How does an antibody grip a surface where charged side chains crowd around a few greasy ones? Burying a hydrocarbon patch is usually favorable, but burying a charge costs energy unless a partner makes up for the lost water. That is the problem posed by this largely helical site on the general stress protein CsbD, from the Bacteroidota/Chlorobiota group.

The target sequence: MVMATEKMNEDWRRIRDQIKDIWDDADFDNKQMKRARGNFTKIVGLIHDKTEEPIEEIRRKMSAIL

The starting antibody Fv: VH: EVQLQQSGAELVRPGASVKLSCTASGFTNNEFLIHWVKQRPEQGLEWIGRISFFSLYIRYAPKFQDKATITADTSSNTAYLQLSSLTSEDTAVYYCTREDLNSPKYFPYWGQGTTLTVSS VL: DIQMTQTTSSLSASLGDRVTISCRASQDISKILNWYQQKPDGTVKLLIYYANRLHSGVPSRFSGSGSGTDYSLTISNLEQEDIATYFCQQSYKKPRTFGGGTKVEIK

A model of the two together, with the target as the first chain:
């Protein structure tokens, strides 16, 4: 089990909240999002699962967050 | 060239389970989804659900959530549809079809279909 | 669920005819509407996606139109190989749903 630092937890909450702001019509579950933490493929896949937006568009929007 | 090859016809008894397969070939990456569609002569086409080979997320239509189980074997690029507690309502042709994650919301490639007959 | 209705289940037309198949959605689907051809042997192919975009390799005699709730597929010059059942399908909301199909036969 990898333990996150306080800074890593703060960075994750910022990223999570920015994702929710960008895709504000999607109903993201915080627990589900946390399970994708640190895995870009899983995060992009989750956003696509909720929005069905082309993954290249999702990647472009994510690059503005990260 | 993208191809979807489905398993052969099945004749099964009510109450049993069956597992259908769909093998994808001719692709260059894992950026696709495999969807399953049921066709009955009088009921038309019904979307069952899908699995992403990119993220492995699975989604079902509510009607099929207690009937169908979708899995995949990424090493063989094969998706599976398992149907449980079979009844005559499950008699149908089952198609797999592919969606591109970069050009989503339509199905450009279809398997040949698998006929399932549930008969006592 | 979004209901997709093709009120004409079967039609007969002559070779060379212009054929139009209608599809109506129970709510606005913003042109996220596709058309598929199912040949008598069960082979299914995509014809049109996003209401009016022709899929690669599909003959130009096929075209799609519509917006909101009302959509149509047109075959401008019916050929023998066009004997098939045609289905509309929406991907605007889950679950994705299909029309009941329109079977095209040659007189």
């Amino acid at each position: 089990m990898v333990m996150a630092t306080e800074k890593m937890n703060e960075d994750w909450r910022r990223i999570r909240d920015q994702i929710k702001d960008i895709w504000d019509d999607a109903d993201f579950d915080n627990k589900q999002m946390k399970r994708a933490r640190g895995n870009f493929t899983k995060i992009v896949g989750l956003i696509h699962d909720k929005t069905e937006e082309p993954i290249e568009e999702i990647r472009r929007k994510m690059s503005a967050i990260l | 060239e993208v191809q979807l090859q489905q398993s052969g016809a099945e004749l099964v008894r009510p109450g049993a389970s069956v597992k259908l397969s769909c093998t994808a070939s001719g692709f260059t990456n894992n950026e696709f989804l495999i969807h399953w569609v049921k066709q009955r002569p009088e009921q038309g086409l019904e979307w069952i659900g899908r699995i992403s080979f990119f993220s492995l997320y699975i989604r079902y239509a509510p009607k099929f959530q207690d009937k169908a189980t979708i899995t995949a074997d990424t090493s063989s690029n094969t998706a599976y549809l398992q149907l449980s507690s079979l009844t005559s309502e499950d008699t149908a042709v089952y198609y797999c079809t592919r969606e591109d994650l970069n050009s989503p919301k339509y199905f450009p490639y279809w398997g040949q279909g698998t006929t399932l007959t549930v008969s006592s | 669920d979004i209901q997709m209705t093709q009120t004409t289940s079967s039609l007969s037309a002559s070779l060379g005819d212009r054929v139009t198949i209608s599809c109506r959605a129970s709510q606005d689907i913003s042109k996220i509407l596709n058309w598929y051809q199912q040949k008598p042997d069960g082979t299914v192919k995509l014809l049109i996606y996003y209401a009016n975009r022709l899929h690669s390799g599909v003959p130009s005699r096929f075209s799609g139109s519509g917006s909101g709730t009302d959509y149509s597929l047109t075959i401008s010059n019916l050929e023998q190989e066009d004997i098939a059942t045609y289905f509309c399908q929406q991907s605007y909301k889950k679950p994705r749903t299909f029309g009941g199909g329109t079977k095209v036969e040659i007189k």

Structures and outcomes here are all computed: each verdict rests on a predicted model of the interface, with no laboratory measurement behind it. Antibody residues carry H: or L: for the heavy or light chain and are numbered sequentially along each; residues without a prefix belong to the target. Each round is compared with the parent sequence, the best design so far.

What happens with phenylalanine in place of H:Tyr57, in CDR-H2?

Result: Predicted binding is essentially unchanged, and the parent sequence stays. The ring still lies against Gly45 and Leu46 but loses touch with Asp49, which gains a salt bridge from L:Lys94. The hydroxyl seems dispensable in this setting.

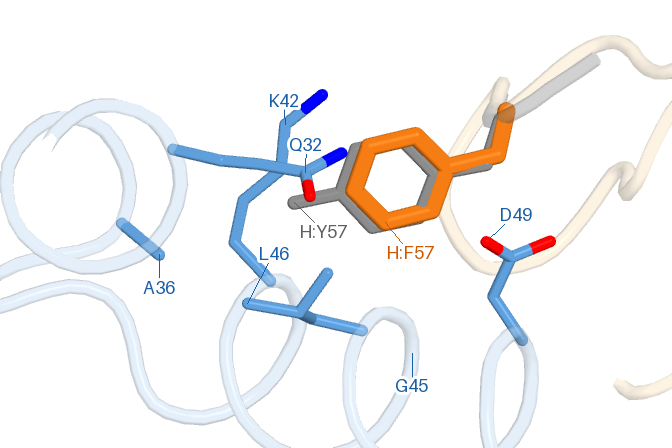
Phenylalanine in place of H:Tyr57 near Gly45, Leu46 and Asp49, with the old side chain gray, the new one orange and target residues blue, as in all close-ups. Dashes in these pictures mark polar contacts in a single prediction; the text goes by what most predictions agree on, which may be fewer bonds.

What does asparagine in place of L:Ser91, in CDR-L3, do?

Result: It is predicted to weaken binding. The serine only grazes Glu52, and the variant cannot be placed reliably on the target. Perhaps there is too little room for a larger side chain.

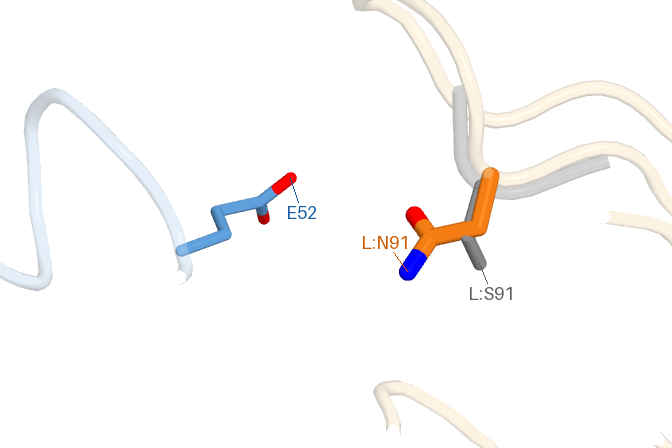
Asparagine in place of L:Ser91 near Glu52, overlaid on the parent's pose.

How about threonine in place of H:Arg50 and arginine in place of H:Ser55, both in CDR-H2?

Result: The modelled interaction gets weaker, and no dependable pose emerges. Threonine cannot reproduce the salt bridge to Asp49, while a long arginine may crowd Gly45, where the small serine rests. Either could be responsible.

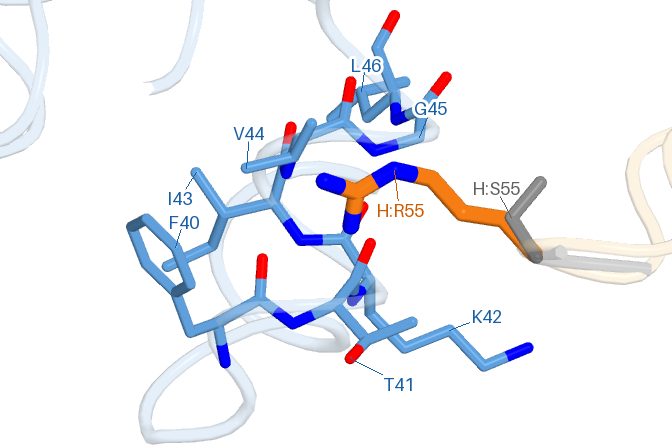
Arginine in place of H:Ser55 near Lys42 and Gly45, overlaid on the parent's pose.

What follows from glycine in place of H:Leu56, in CDR-H2, and methionine in place of H:Leu101, in CDR-H3?

Result: Predicted binding is improved, and this becomes the parent sequence. Methionine keeps the leucine's contacts with His48 and Ile55, including the hydrogen bond between its backbone and that of Ile55. Position H:56 makes no lasting contact either way, and H:Glu99 now sits near the like-charged Glu52. The contacts do not explain the gain; a more adaptable side chain or a freer loop might.

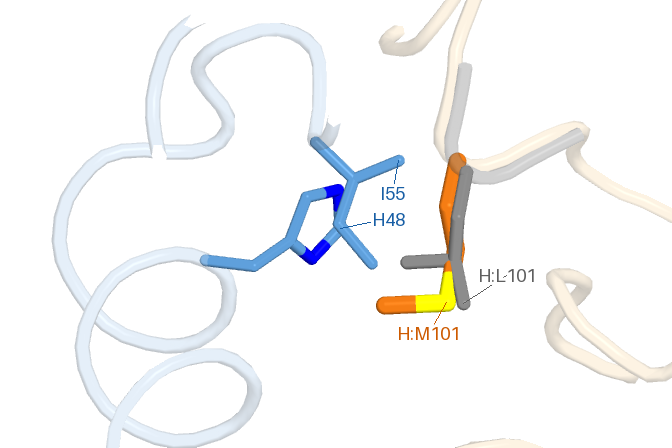
Methionine in place of H:Leu101, with His48 and Ile55.

Now take valine in place of H:Leu33, histidine in place of H:Phe54 and glutamine in place of H:Ser55. What changes?

Result: The predicted effect is negative, with the pose left uncertain. In the parent, the leucine of CDR-H1 meets His48, the phenylalanine covers Thr41, Val44, Gly45 and Ile55, and the serine has a backbone hydrogen bond with Lys42. A more polar ring may suit that patch poorly, but the three replacements cannot be separated.

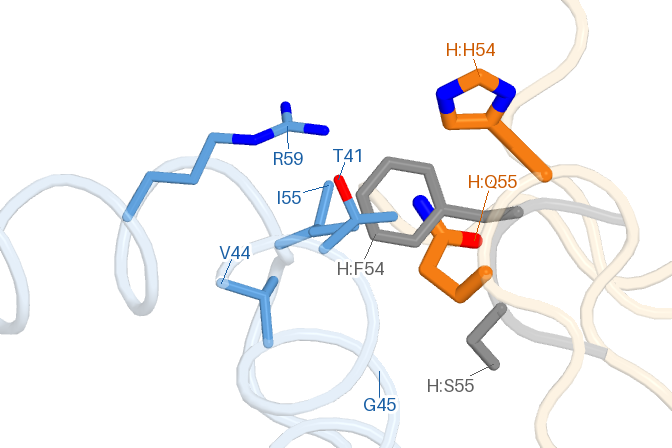
Glutamine in place of H:Ser55 and histidine in place of H:Phe54, with Thr41, Val44, Gly45 and Ile55.

What of tyrosine in place of H:Arg50, asparagine in place of H:Met101 and histidine in place of L:Lys94?

Result: Predicted binding is sharply reduced, and the model finds no trustworthy arrangement. The arginine's salt bridge and the lysine's hydrogen bond both involve Asp49, so that residue may be left short of partners. Asparagine also offers a polar amide where methionine meets the greasy Ile55.

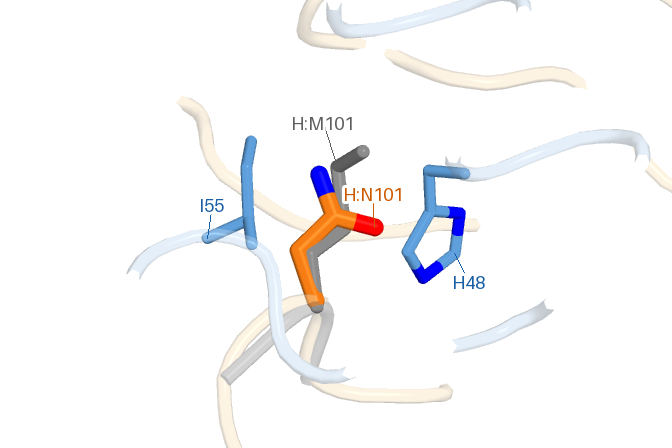
Asparagine in place of H:Met101 near His48 and Ile55, overlaid on the parent's pose.

How does the antibody fare with histidine in place of H:Arg50, alanine in place of H:Tyr57 and proline in place of H:Lys105?

Result: The modelled interaction gets much weaker, with no clear pose. Histidine is shorter than arginine and mostly neutral, a poor substitute opposite Asp49. Alanine removes the ring lying over Lys42, Gly45 and Leu46, and proline constrains CDR-H3 where the lysine touches Glu52. All three may contribute.

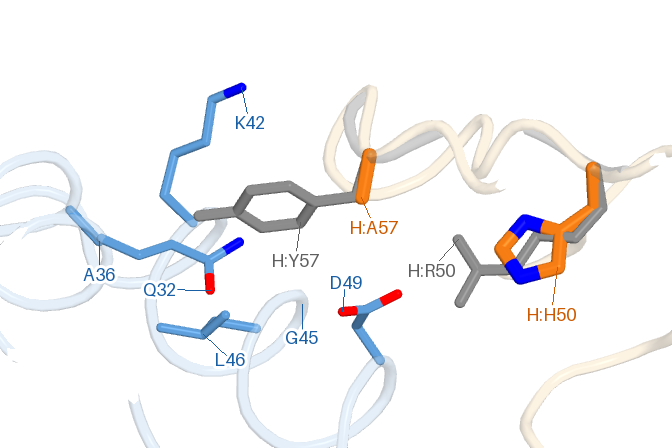
Alanine in place of H:Tyr57 and histidine in place of H:Arg50 near Gly45, Leu46 and Asp49, overlaid on the parent's pose.

And with phenylalanine in place of H:Leu33, lysine in place of H:Arg50 and glutamate in place of H:Arg59?

Result: This combination is predicted to weaken binding greatly, and its placement is unresolved. Both arginines form salt bridges with Asp49. Lysine keeps the charge but lacks the forked guanidinium group, and glutamate could repel the aspartate, despite the nearby Lys50. Extra bulk beside His48 is another suspect.

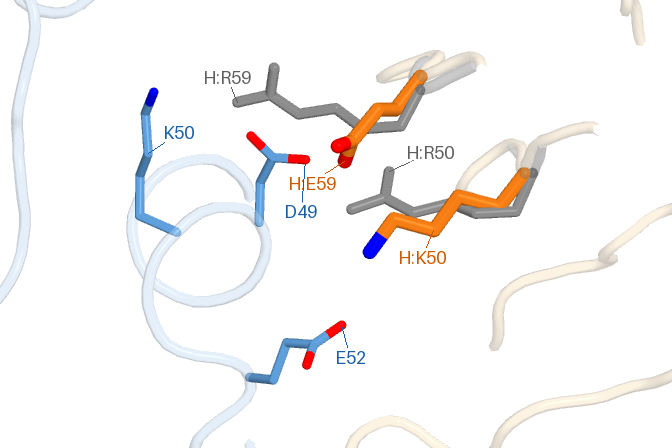
Glutamate in place of H:Arg59 and lysine in place of H:Arg50 near Asp49, Lys50 and Glu52, overlaid on the parent's pose.

What does isoleucine in place of H:Leu33 do alone?

Result: The predicted effect is positive, and the replacement is carried forward. Yet isoleucine only brushes His48, which leucine contacts more fully. The contacts offer no explanation, though branching nearer the backbone might help seat the antibody's own loops.

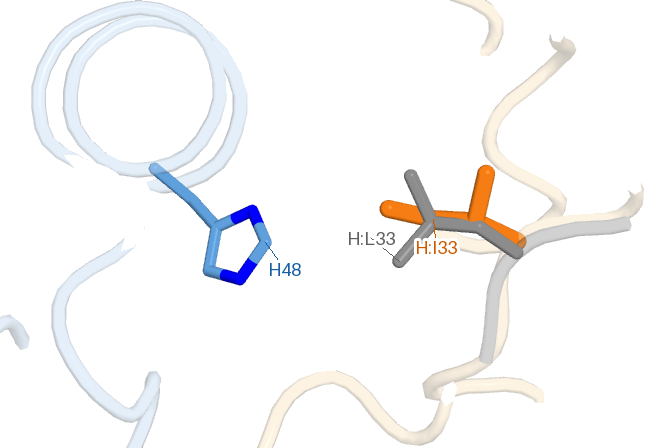
Isoleucine in place of H:Leu33, with His48.

Suppose we put arginine in place of H:Glu31, glutamate in place of H:Ser55 and threonine in place of L:Ser91?

Result: Predicted binding falls steeply, and no pose is convincing. H:Glu31, in CDR-H1, forms a salt bridge with the target's Arg59, so reversing its charge plausibly brings repulsion, even with Glu56 close by. The two serines also give way to larger residues, beside Gly45 and Glu52, so the blame may be shared.

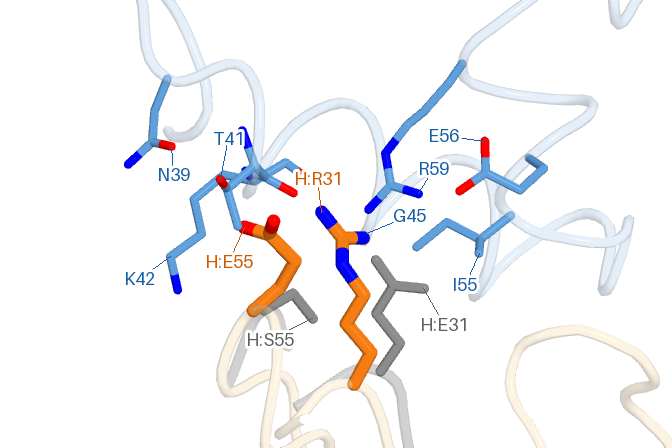
Arginine in place of H:Glu31 and glutamate in place of H:Ser55 near Gly45, Glu56 and Arg59, overlaid on the parent's pose.

What is the effect of asparagine in place of H:Phe54?

Result: The modelled interaction gets weaker. Where the ring spreads across Thr41, Val44, Gly45 and Ile55, asparagine merely skims Thr41, Ile55 and Arg59. H:Asn102 also loses its packing against Ile55. This single replacement suggests that the patch needs a broad, largely nonpolar cover.

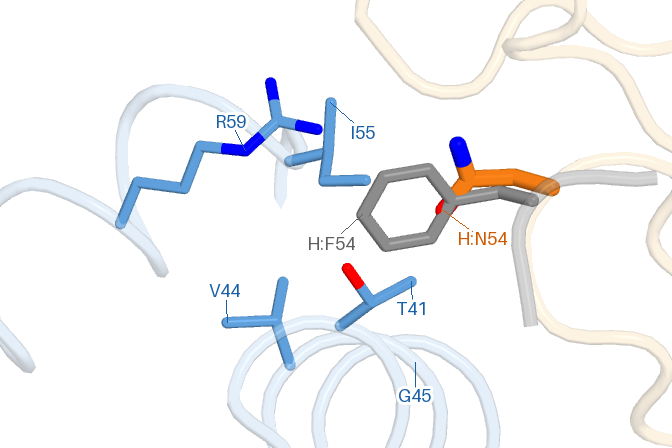
Asparagine in place of H:Phe54, with Thr41, Val44, Gly45, Ile55 and Arg59.

What about tyrosine in place of H:Pro104, in CDR-H3?

Result: Predicted binding is reduced. The proline rests against Pro54 in a target loop, whereas tyrosine finds no consistent contact. Ile55 gains H:Glu31 as a neighbor but loses H:Phe54. Proline's compact ring probably supplies both a close fit and a useful loop shape.

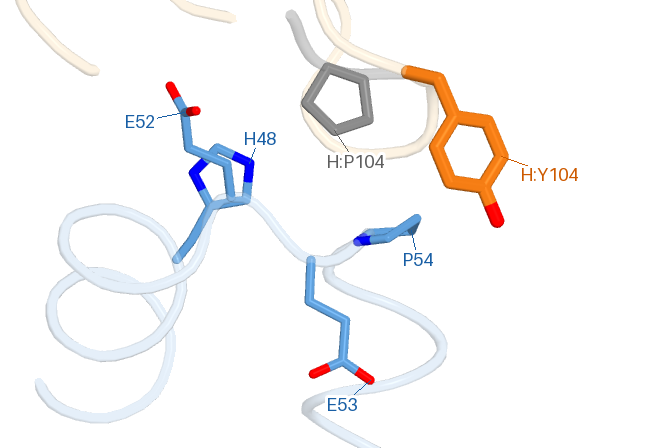
Tyrosine in place of H:Pro104, with Glu52, Glu53 and Pro54.

Where do glutamine in place of H:Glu31 and valine in place of H:Met101 lead?

Result: The predicted effect is strongly negative, and the binding geometry is left in doubt. Glutamine lacks the charge for the salt bridge with Arg59. Valine, shorter than leucine or methionine, may fail to span His48 and Ile55, or may disturb the backbone hydrogen bonds to them. Neither is tested alone.

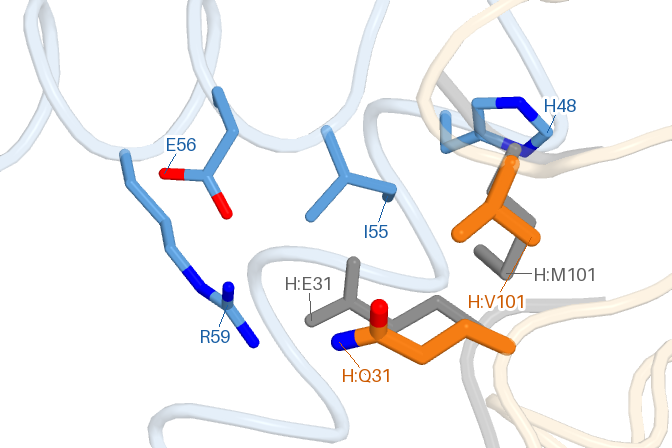
Valine in place of H:Met101 and glutamine in place of H:Glu31, with His48, Ile55, Glu56 and Arg59.

What comes of tyrosine in place of H:Phe54, alanine in place of L:Ser91 and lysine in place of L:Tyr92?

Result: Together they are predicted to strengthen binding, and all three join the parent sequence. Tyrosine keeps a ring on Thr41, Val44 and Ile55, though Gly45 drops out in this model. Alanine, like serine, only grazes Glu52, and position L:92 stays out of steady contact. H:Pro104 takes over from L:Lys94 in packing against Glu52. No single replacement can claim the gain.

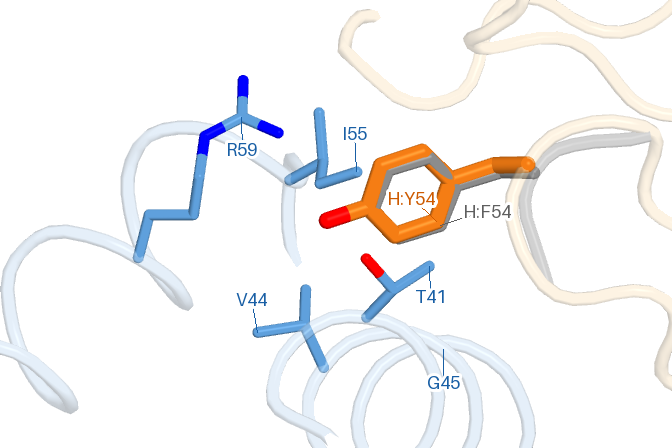
Tyrosine in place of H:Phe54, with Thr41, Val44, Gly45 and Ile55.

How does aspartate in place of H:Pro108, in CDR-H3, play out?

Result: Predicted binding is reduced. Neither residue holds a contact with the target, but H:Met101 loses its backbone hydrogen bond to His48, among other shifts. The proline may act from a distance by bracing the loop.

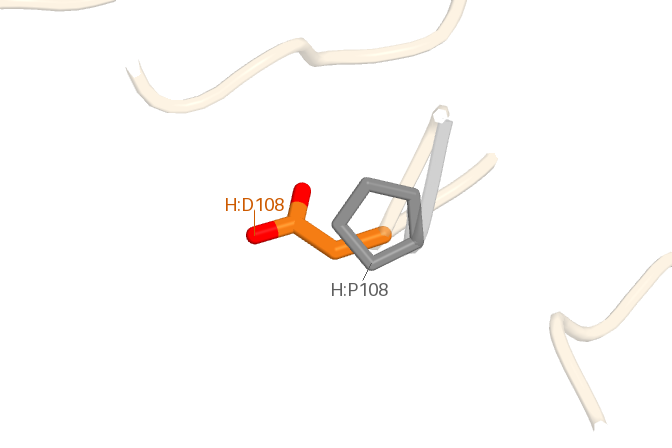
Aspartate in place of H:Pro108, with no target residue near enough to be drawn.

What happens with glutamine in place of L:Arg96, in CDR-L3?

Result: The modelled interaction gets weaker. The arginine's salt bridge to Glu52 gives way to a glancing touch. H:Arg50 picks up a salt bridge to Glu52 and a hydrogen bond to the backbone of Asp49, but these apparently do not cover the loss.

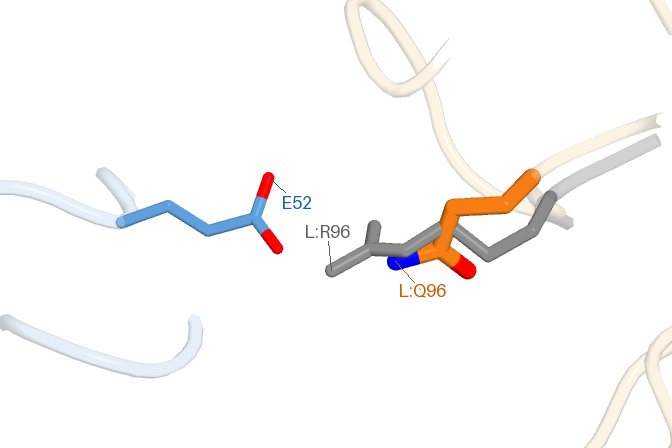
Glutamine in place of L:Arg96, with Glu52.

And with leucine in place of L:Lys94, in the same loop?

Result: Predicted binding is improved, and the replacement is kept. The lysine's hydrogen bond to the backbone of Asp49 disappears, and leucine makes no lasting contact. H:Arg50 takes over that bond and reaches Glu52, as in the previous round, but now with L:Arg96 still present. Removing a competing positive charge may let H:Arg50 serve both acidic residues.

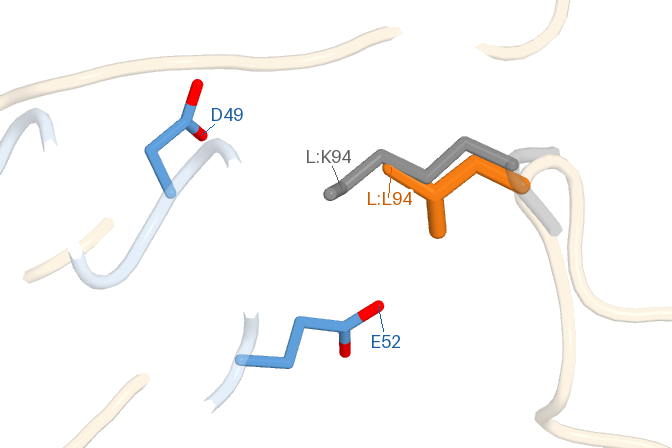
Leucine in place of L:Lys94, with Asp49 and Glu52.

What does arginine in place of H:Tyr57 bring?

Result: It is predicted to weaken binding. Arginine forms a salt bridge with Asp49 and still touches Leu46, but gives up Lys42 and Gly45, while H:Ser55 loses its backbone hydrogen bond with Lys42. Asp49 already has partners, so another is probably worth less than a flat ring against the helix.

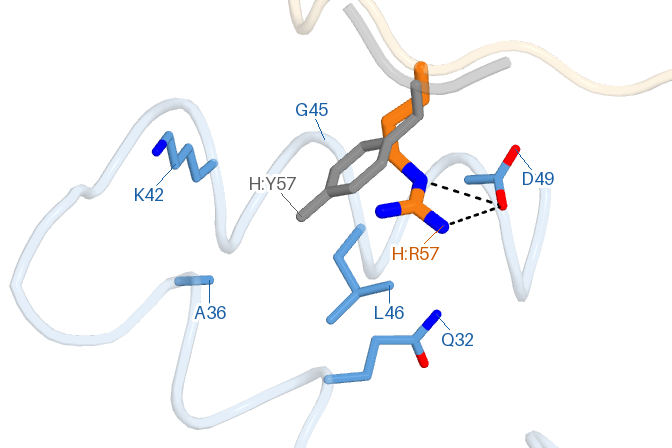
Arginine in place of H:Tyr57, with Lys42, Gly45, Leu46 and Asp49.

The best design overall carries H:Ile33, H:Tyr54, H:Gly56, H:Met101, L:Ala91, L:Lys92 and L:Leu94. Its predicted binding is far better than that of the starting antibody, and its interface is modelled with confidence.

The final sequence: VH: EVQLQQSGAELVRPGASVKLSCTASGFTNNEFIIHWVKQRPEQGLEWIGRISFYSGYIRYAPKFQDKATITADTSSNTAYLQLSSLTSEDTAVYYCTREDMNSPKYFPYWGQGTTLTVSS VL: DIQMTQTTSSLSASLGDRVTISCRASQDISKILNWYQQKPDGTVKLLIYYANRLHSGVPSRFSGSGSGTDYSLTISNLEQEDIATYFCQQAKKLPRTFGGGTKVEIK

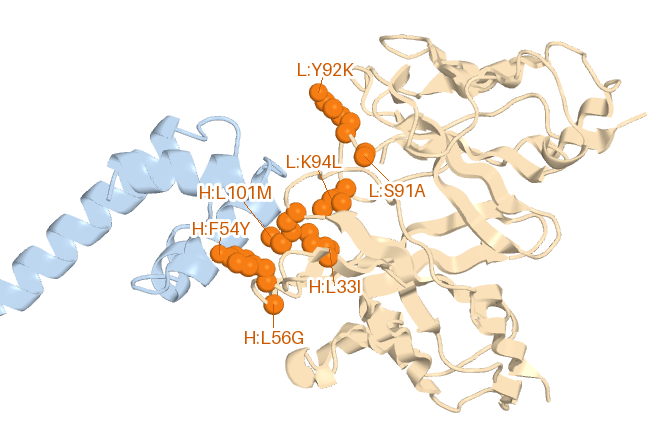
The final complex, with the target pale blue, the antibody pale orange and side chains that differ from the start as orange spheres.

So what does this target want? The predictions favor aromatic rings at H:54 and H:57, covering the helix from Thr41 to Leu46 and reaching Ile55, with a small serine between them. They favor methionine at H:101 against His48 and Ile55, isoleucine at H:33, and prolines at H:104 and H:108. Around this core, they favor arginines at H:50, H:59 and L:96 for Asp49 and Glu52, and glutamate at H:31 for the target's Arg59. The case for H:31, H:50, H:55, H:59 and H:101 rests on contacts and combined replacements, so it is less certain.

The predictions argue against a small polar residue at H:54, extra bulk at L:91, and giving up the arginine salt bridges. Nor do they reward positive charge everywhere near the acidic residues: modelled binding is better with leucine than lysine at L:94, and with tyrosine than arginine at H:57.